Redesigning a minibinder against a Mur ligase domain protein

The target was a Mur ligase central domain-containing protein from an Oscillospiraceae bacterium, possibly just one domain of it. The site combined hydrophobic side chains on beta strands with the N-terminus and loops rich in polar and charged residues.

Target sequence: MVILFSERKSKTEREIIKILCGYGAGYISDKAVTDGASSFTLVSEYKKTDIRLKSCIAVFTEETDRFNGQSFPPCTVGICEDRNQKALELFKNSRIPVISCGMSAKNTVTLSSLNSTSLLAALQRTVTDCRGNAVDPGEFKIKLTGSYTPFAVMASAAVLLLNGITPDSF

Starting minibinder, 79 residues: MSEDEIVEILLRIFKSPEEFKAFLEEVEEKFGFSTSIVELLLKLYKKAIKKGDKEGLKKVLRFVLNLIREQSAAEEIRR

The binder met this surface mainly through helices 3 and 4 and the loop before helix 3. All structures and binding effects described here came from computation rather than measurement. Each trial added mutations to the current lead, which at first was the starting design.

In trial 1, S36T+L44H, the binder ended up with better predicted binding. On helix 3, H44 kept leucine's contacts with target I28, A32 and V33, reached K31 and hydrogen-bonded to the S29 backbone. Binder position 36 traded a hydrogen bond to target E45 for contact with Y46, and binder K43 gained a salt bridge to target D30. A polar ring may suit this partly hydrophobic edge, though either mutation could have helped. This became the current lead.

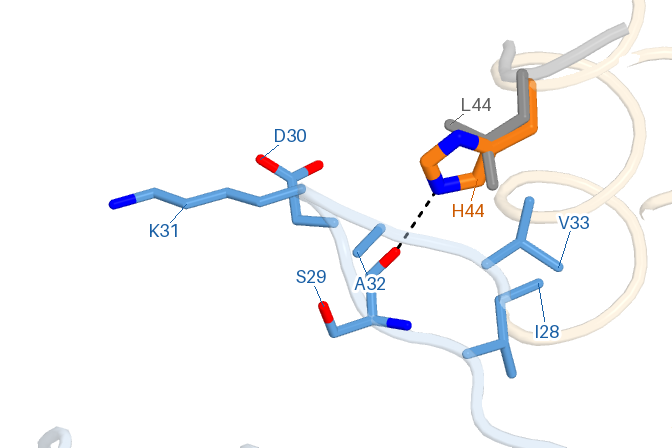
L44H beside target I28 through V33, with the old side chain gray, the new one orange and target residues blue. The close-ups each come from a single predicted structure, whose polar contacts are dashed; only those that persist from model to model count as bonds in the text.

With F31W+G32D in trial 2, the modelled complex seemed more loosely bound. Binder position 31 stayed peripheral. In the loop, D32 formed a salt bridge to target R52 but lost glycine's backbone hydrogen bond to target L53. Glycine may allow a backbone shape that other residues resist.

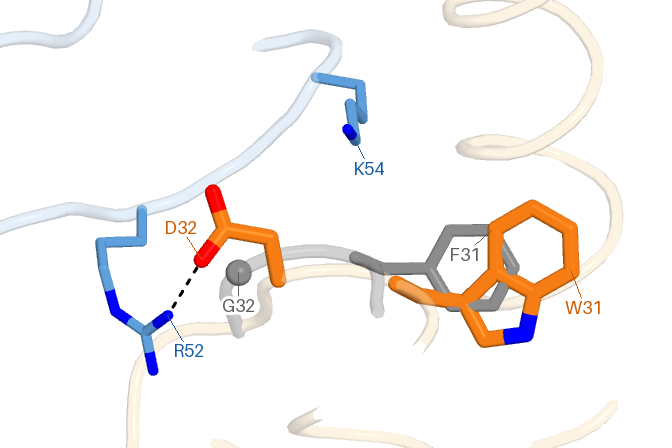
G32D and F31W with target R52 and K54.

Trial 3 put K30R+Q71K in place, and the binder was predicted to bind far worse. On helix 4, Q71 had rested against target L53 and S55 and bonded to the backbone of K54 and S55. Lysine kept only the S55 bond, and its charge may be unwelcome near target K54. Binder R30 made no lasting contact.

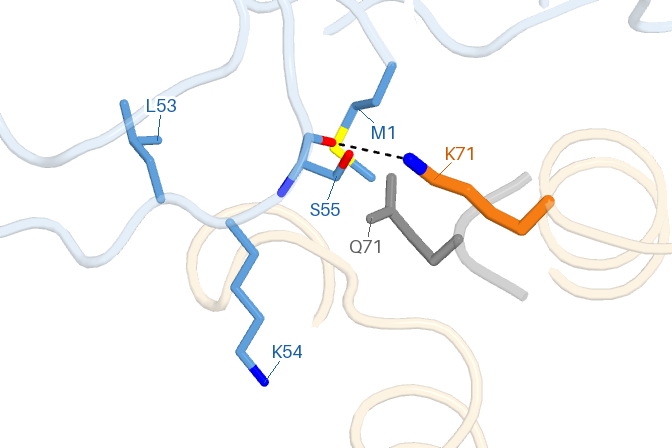
Q71K with target M1, L53, K54 and S55.

For R62K+E70P+I77Q, trial 4, predicted affinity was severely compromised. These helix 4 positions all let go: 62 of target D35, 70 of target M1, F40 and T41, and 77 of target R131. The binder also shifted on the target, possibly because proline distorted the helix.

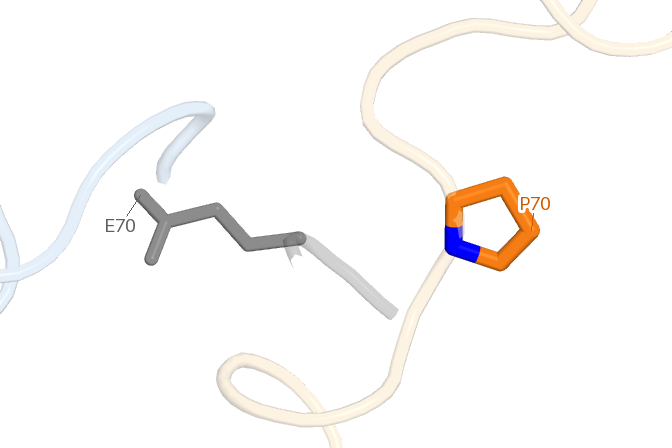
E70P, with the old binder laid onto the new pose and no target residue close enough to draw.

All told, the S34D+E70Q variant of trial 5 bound far more weakly in the model. Binder Q70 still hydrogen-bonded to target T41 but lost glutamate's bonds to the M1 and T41 backbone. In the binder loop, D34 swapped a bond to target Y46 for one to T49 and brought its negative charge near target E45. Both repulsion and lost backbone bonds could have contributed.

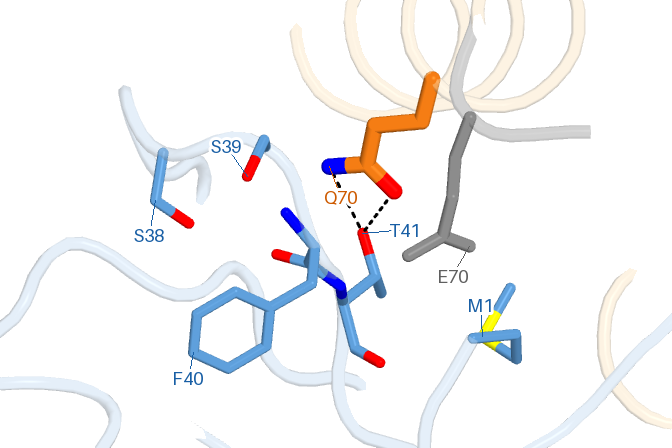
E70Q with target M1, S38, S39, F40 and T41.

Once F33Y+L67E was made in trial 6, the binder was expected to grip far more loosely than the current lead. Its loop position 33 only grazed target R52 and L53, as before. Binder E67 stayed against target M1 and added a hydrogen bond to T41, which may not have repaid the cost of partly burying a charge.

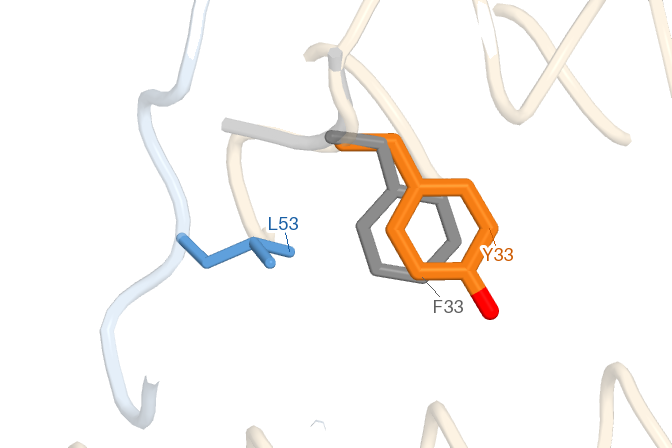
F33Y with target L53.

As for R62M+L67F, trial 7, predicted binding ended up worse. Binder M62 still touched target D35 but could not form arginine's salt bridge, while binder F67 kept target M1 and reached L53. The added hydrophobic contact apparently did not compensate, or the ring itself fitted poorly.

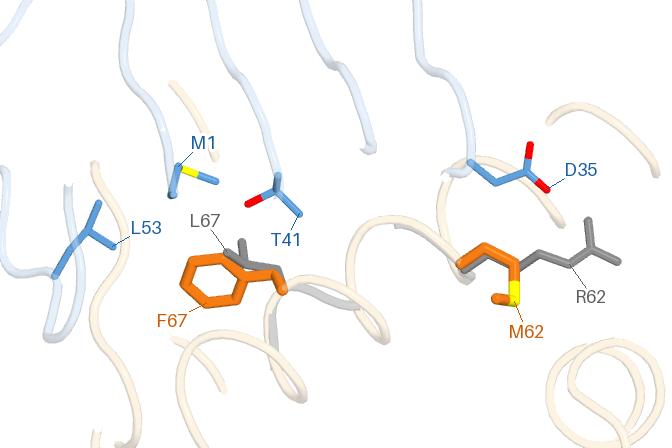
L67F and R62M with target M1, D35, T41 and L53.

With S34Y+Q71T in trial 8, the computed complex looked more loosely bound. Binder Y34 spread across target M1, I3, V43, I51 and L53 and hydrogen-bonded to E45 in place of Y46. The shorter binder T71, however, lost glutamine's hold on target L53 through S55, which may have outweighed those gains.

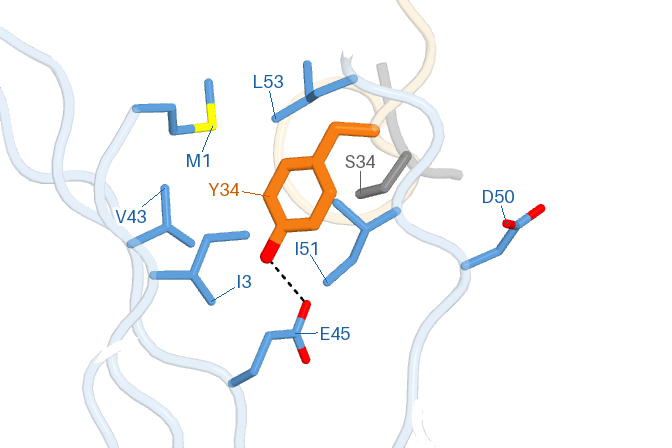
S34Y with target M1, I3, V43, E45, I51 and L53.

With E70N+A74G in place for trial 9, the binder was predicted to bind worse. Its N70 only brushed target S38 through T41, without glutamate's hydrogen bonds, and its G74 lost alanine's contact with target K54 and S55. Both replacements probably lacked reach, and glycine can also loosen a helix.

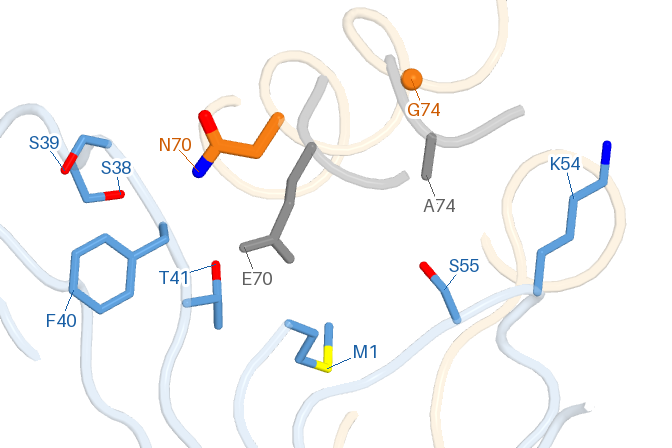
E70N and A74G with target M1, S38 through T41, K54 and S55.

For E3T+G32D+H44N, trial 10, computed affinity was reduced. Position 3, on binder helix 1, had no stable contact either way. Binder D32 again exchanged the backbone bond to target L53 for a salt bridge to R52. Binder N44 preserved the bond to target S29 but lost K31 and A32, suggesting that histidine's ring covered this loop better.

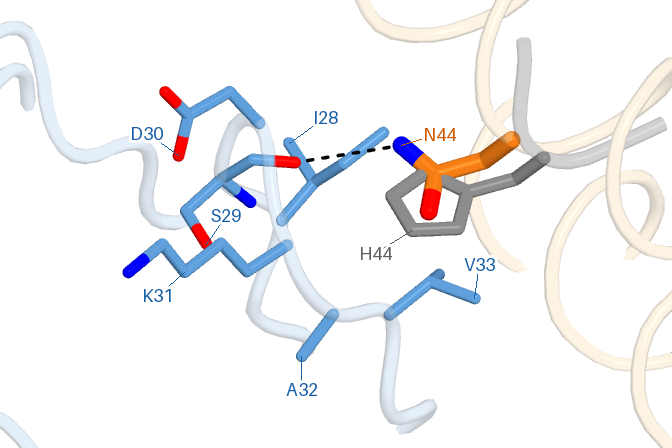
H44N with target I28 through V33.

Overall, the L40G+L41Y variant of trial 11 was predicted to bind far more weakly. Both helix 3 leucines had lain against target I28, with binder L40 also covering target S29 and D30. The variant could not be placed reliably, so its contacts were unknown. Stripping one side chain while enlarging its neighbor may have spoiled the fit.

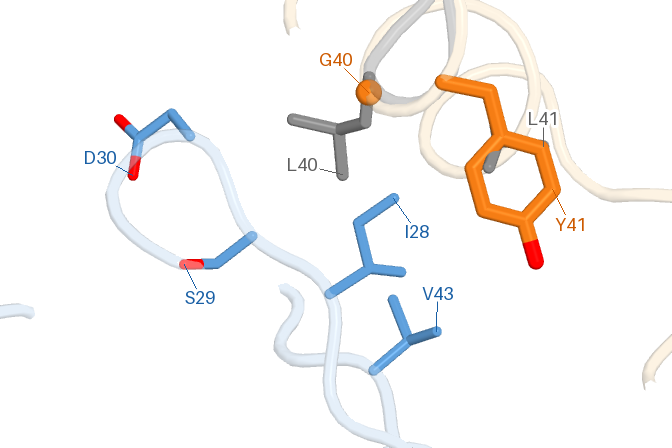
L40G and L41Y with target I28, S29, D30 and V43.

After L67I+A74S+E75D in trial 12, the expected grip was looser than the current lead's. On helix 4, I67 still touched target M1, S74 hydrogen-bonded to target S55, and D75 retained a salt bridge to target K54. These contacts did not readily explain the decline.

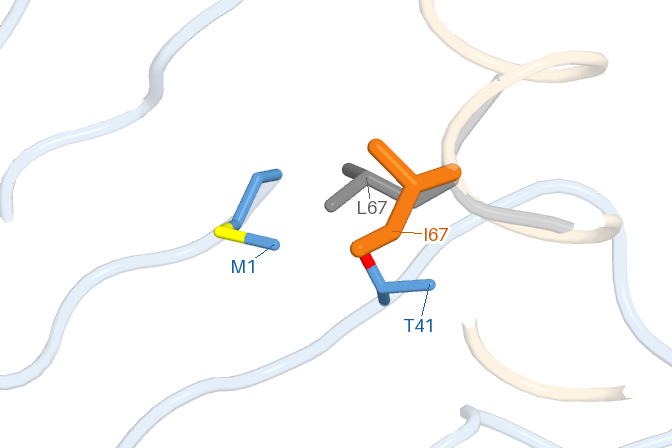
L67I with target M1 and T41.

Trial 13, E70L+Q71L, left the binder with worse predicted binding. Its L70 lay against target S39 and F40, while its L71 scarcely reached target L53. Leucine side chains cannot hydrogen-bond, so losing the bonds to target M1, T41, K54 and S55 was a likely cause.

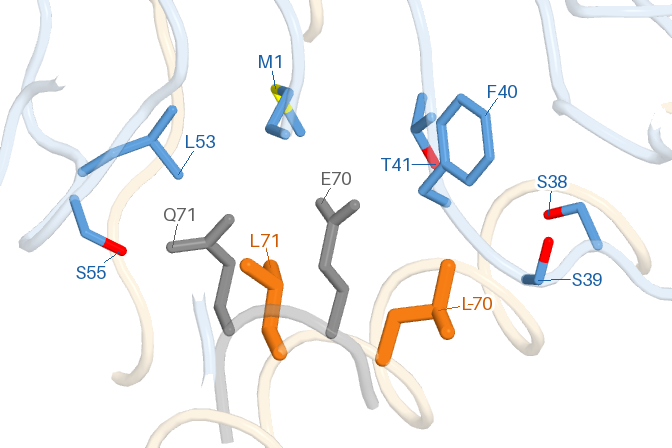
E70L and Q71L with target M1, S38 through T41, L53 and S55.

With G32Q+S34V in trial 14, the modelled complex seemed far more loosely bound. Binder Q32 lost the backbone bond to target L53, and binder V34 replaced serine's bond to target Y46 with nonpolar contact at I3 and L53. This loop may depend on small residues for its shape and hydrogen bonding.

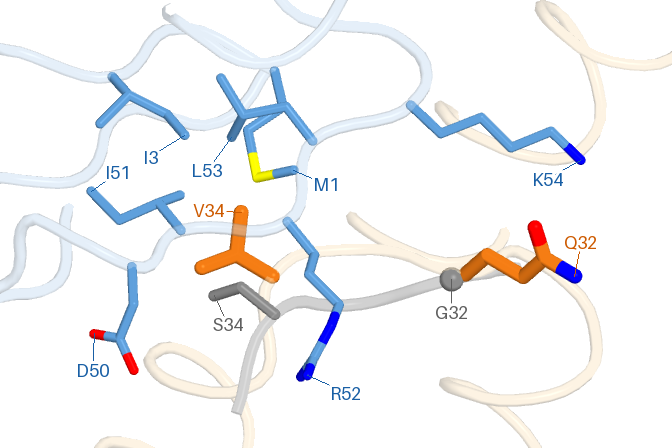
S34V and G32Q with target M1, I3 and D50 through K54.

With L41I+K59R in place for trial 15, the binder was predicted to bind about the same. Its I41 met target I28 as leucine had, and position 59 on helix 4 still only skimmed target V33 and D35. Similar chemistry seemed to preserve the fit. The trial 1 design remained the current lead, with no later mutation carried forward.

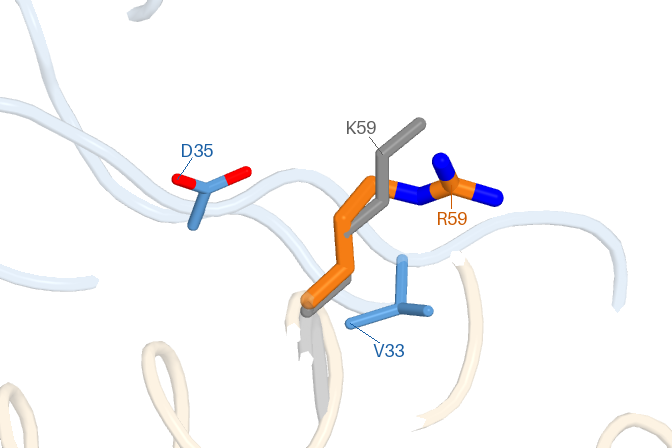
K59R with target V33 and D35.

For E28Q+L40Y+A74V, trial 16, predicted affinity improved. Binder Y40 kept leucine's contacts with target I28, S29 and D30, extended to V43 and hydrogen-bonded to the S44 backbone. Binder Q28, on helix 2, and V74 made only glancing contact. Binder K59 settled against target V33 through D35, while binder K43 lost its salt bridge to target D30. Tyrosine's reach and hydroxyl offered a plausible explanation, but no variant isolated it. All three mutations were kept.

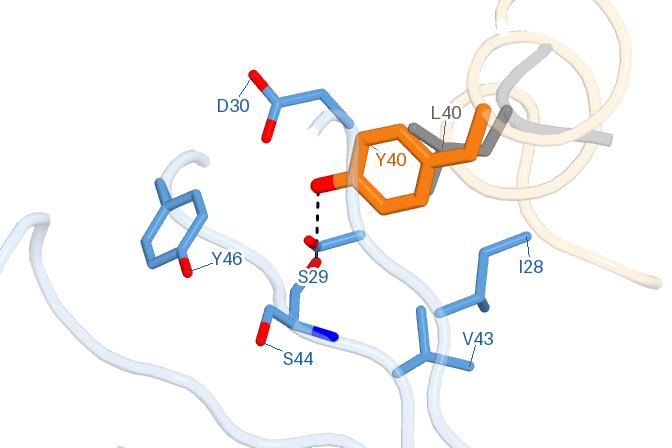
L40Y with target I28, S29, D30, V43, S44 and Y46.

The best design overall carried E28Q+S36T+L40Y+L44H+A74V. It was predicted to bind far better than the start, with a confidently modelled interface.

Final sequence: MSEDEIVEILLRIFKSPEEFKAFLEEVQEKFGFSTTIVEYLLKHYKKAIKKGDKEGLKKVLRFVLNLIREQSAVEEIRR

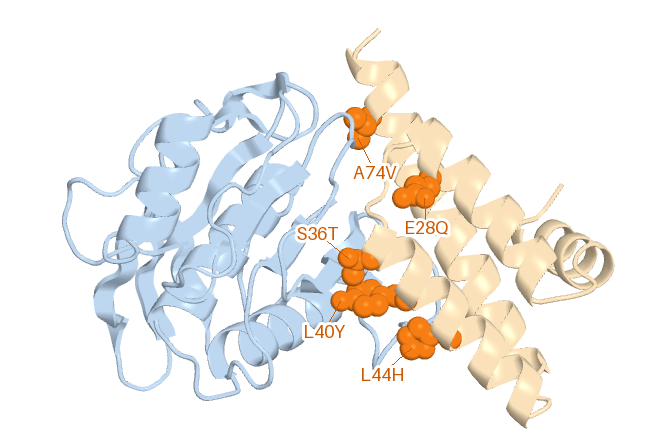
The final complex, with the target pale blue, the binder pale orange and side chains that differ from the start as orange spheres.

Because mutations always came in groups, the preferences at single positions remained inferences. The predictions favored a hydrophobic center, with binder F33, I37, L41, F63 and L67 covering target M1, I28, V33, T41, V43 and L53. Beside it, they favored rings that could both pack and bond to the target backbone: tyrosine at binder position 40 and histidine at 44. Around the edge, they favored small hydroxyl side chains at 34 and 36 near target E45, glycine at 32 for backbone pairing with target L53, arginine at 62 opposite target D35, and glutamate at 70 to reach the backbone of target M1 and T41. Glutamine was best retained at 71, although it was not among the final design's steady contacts.

The predictions disfavored acidic residues at binder positions 32, 34 and 67, bulkier residues in the loop, glycine or proline in the contacting helices, and trading hydrogen bonds to the target backbone for nonpolar contact.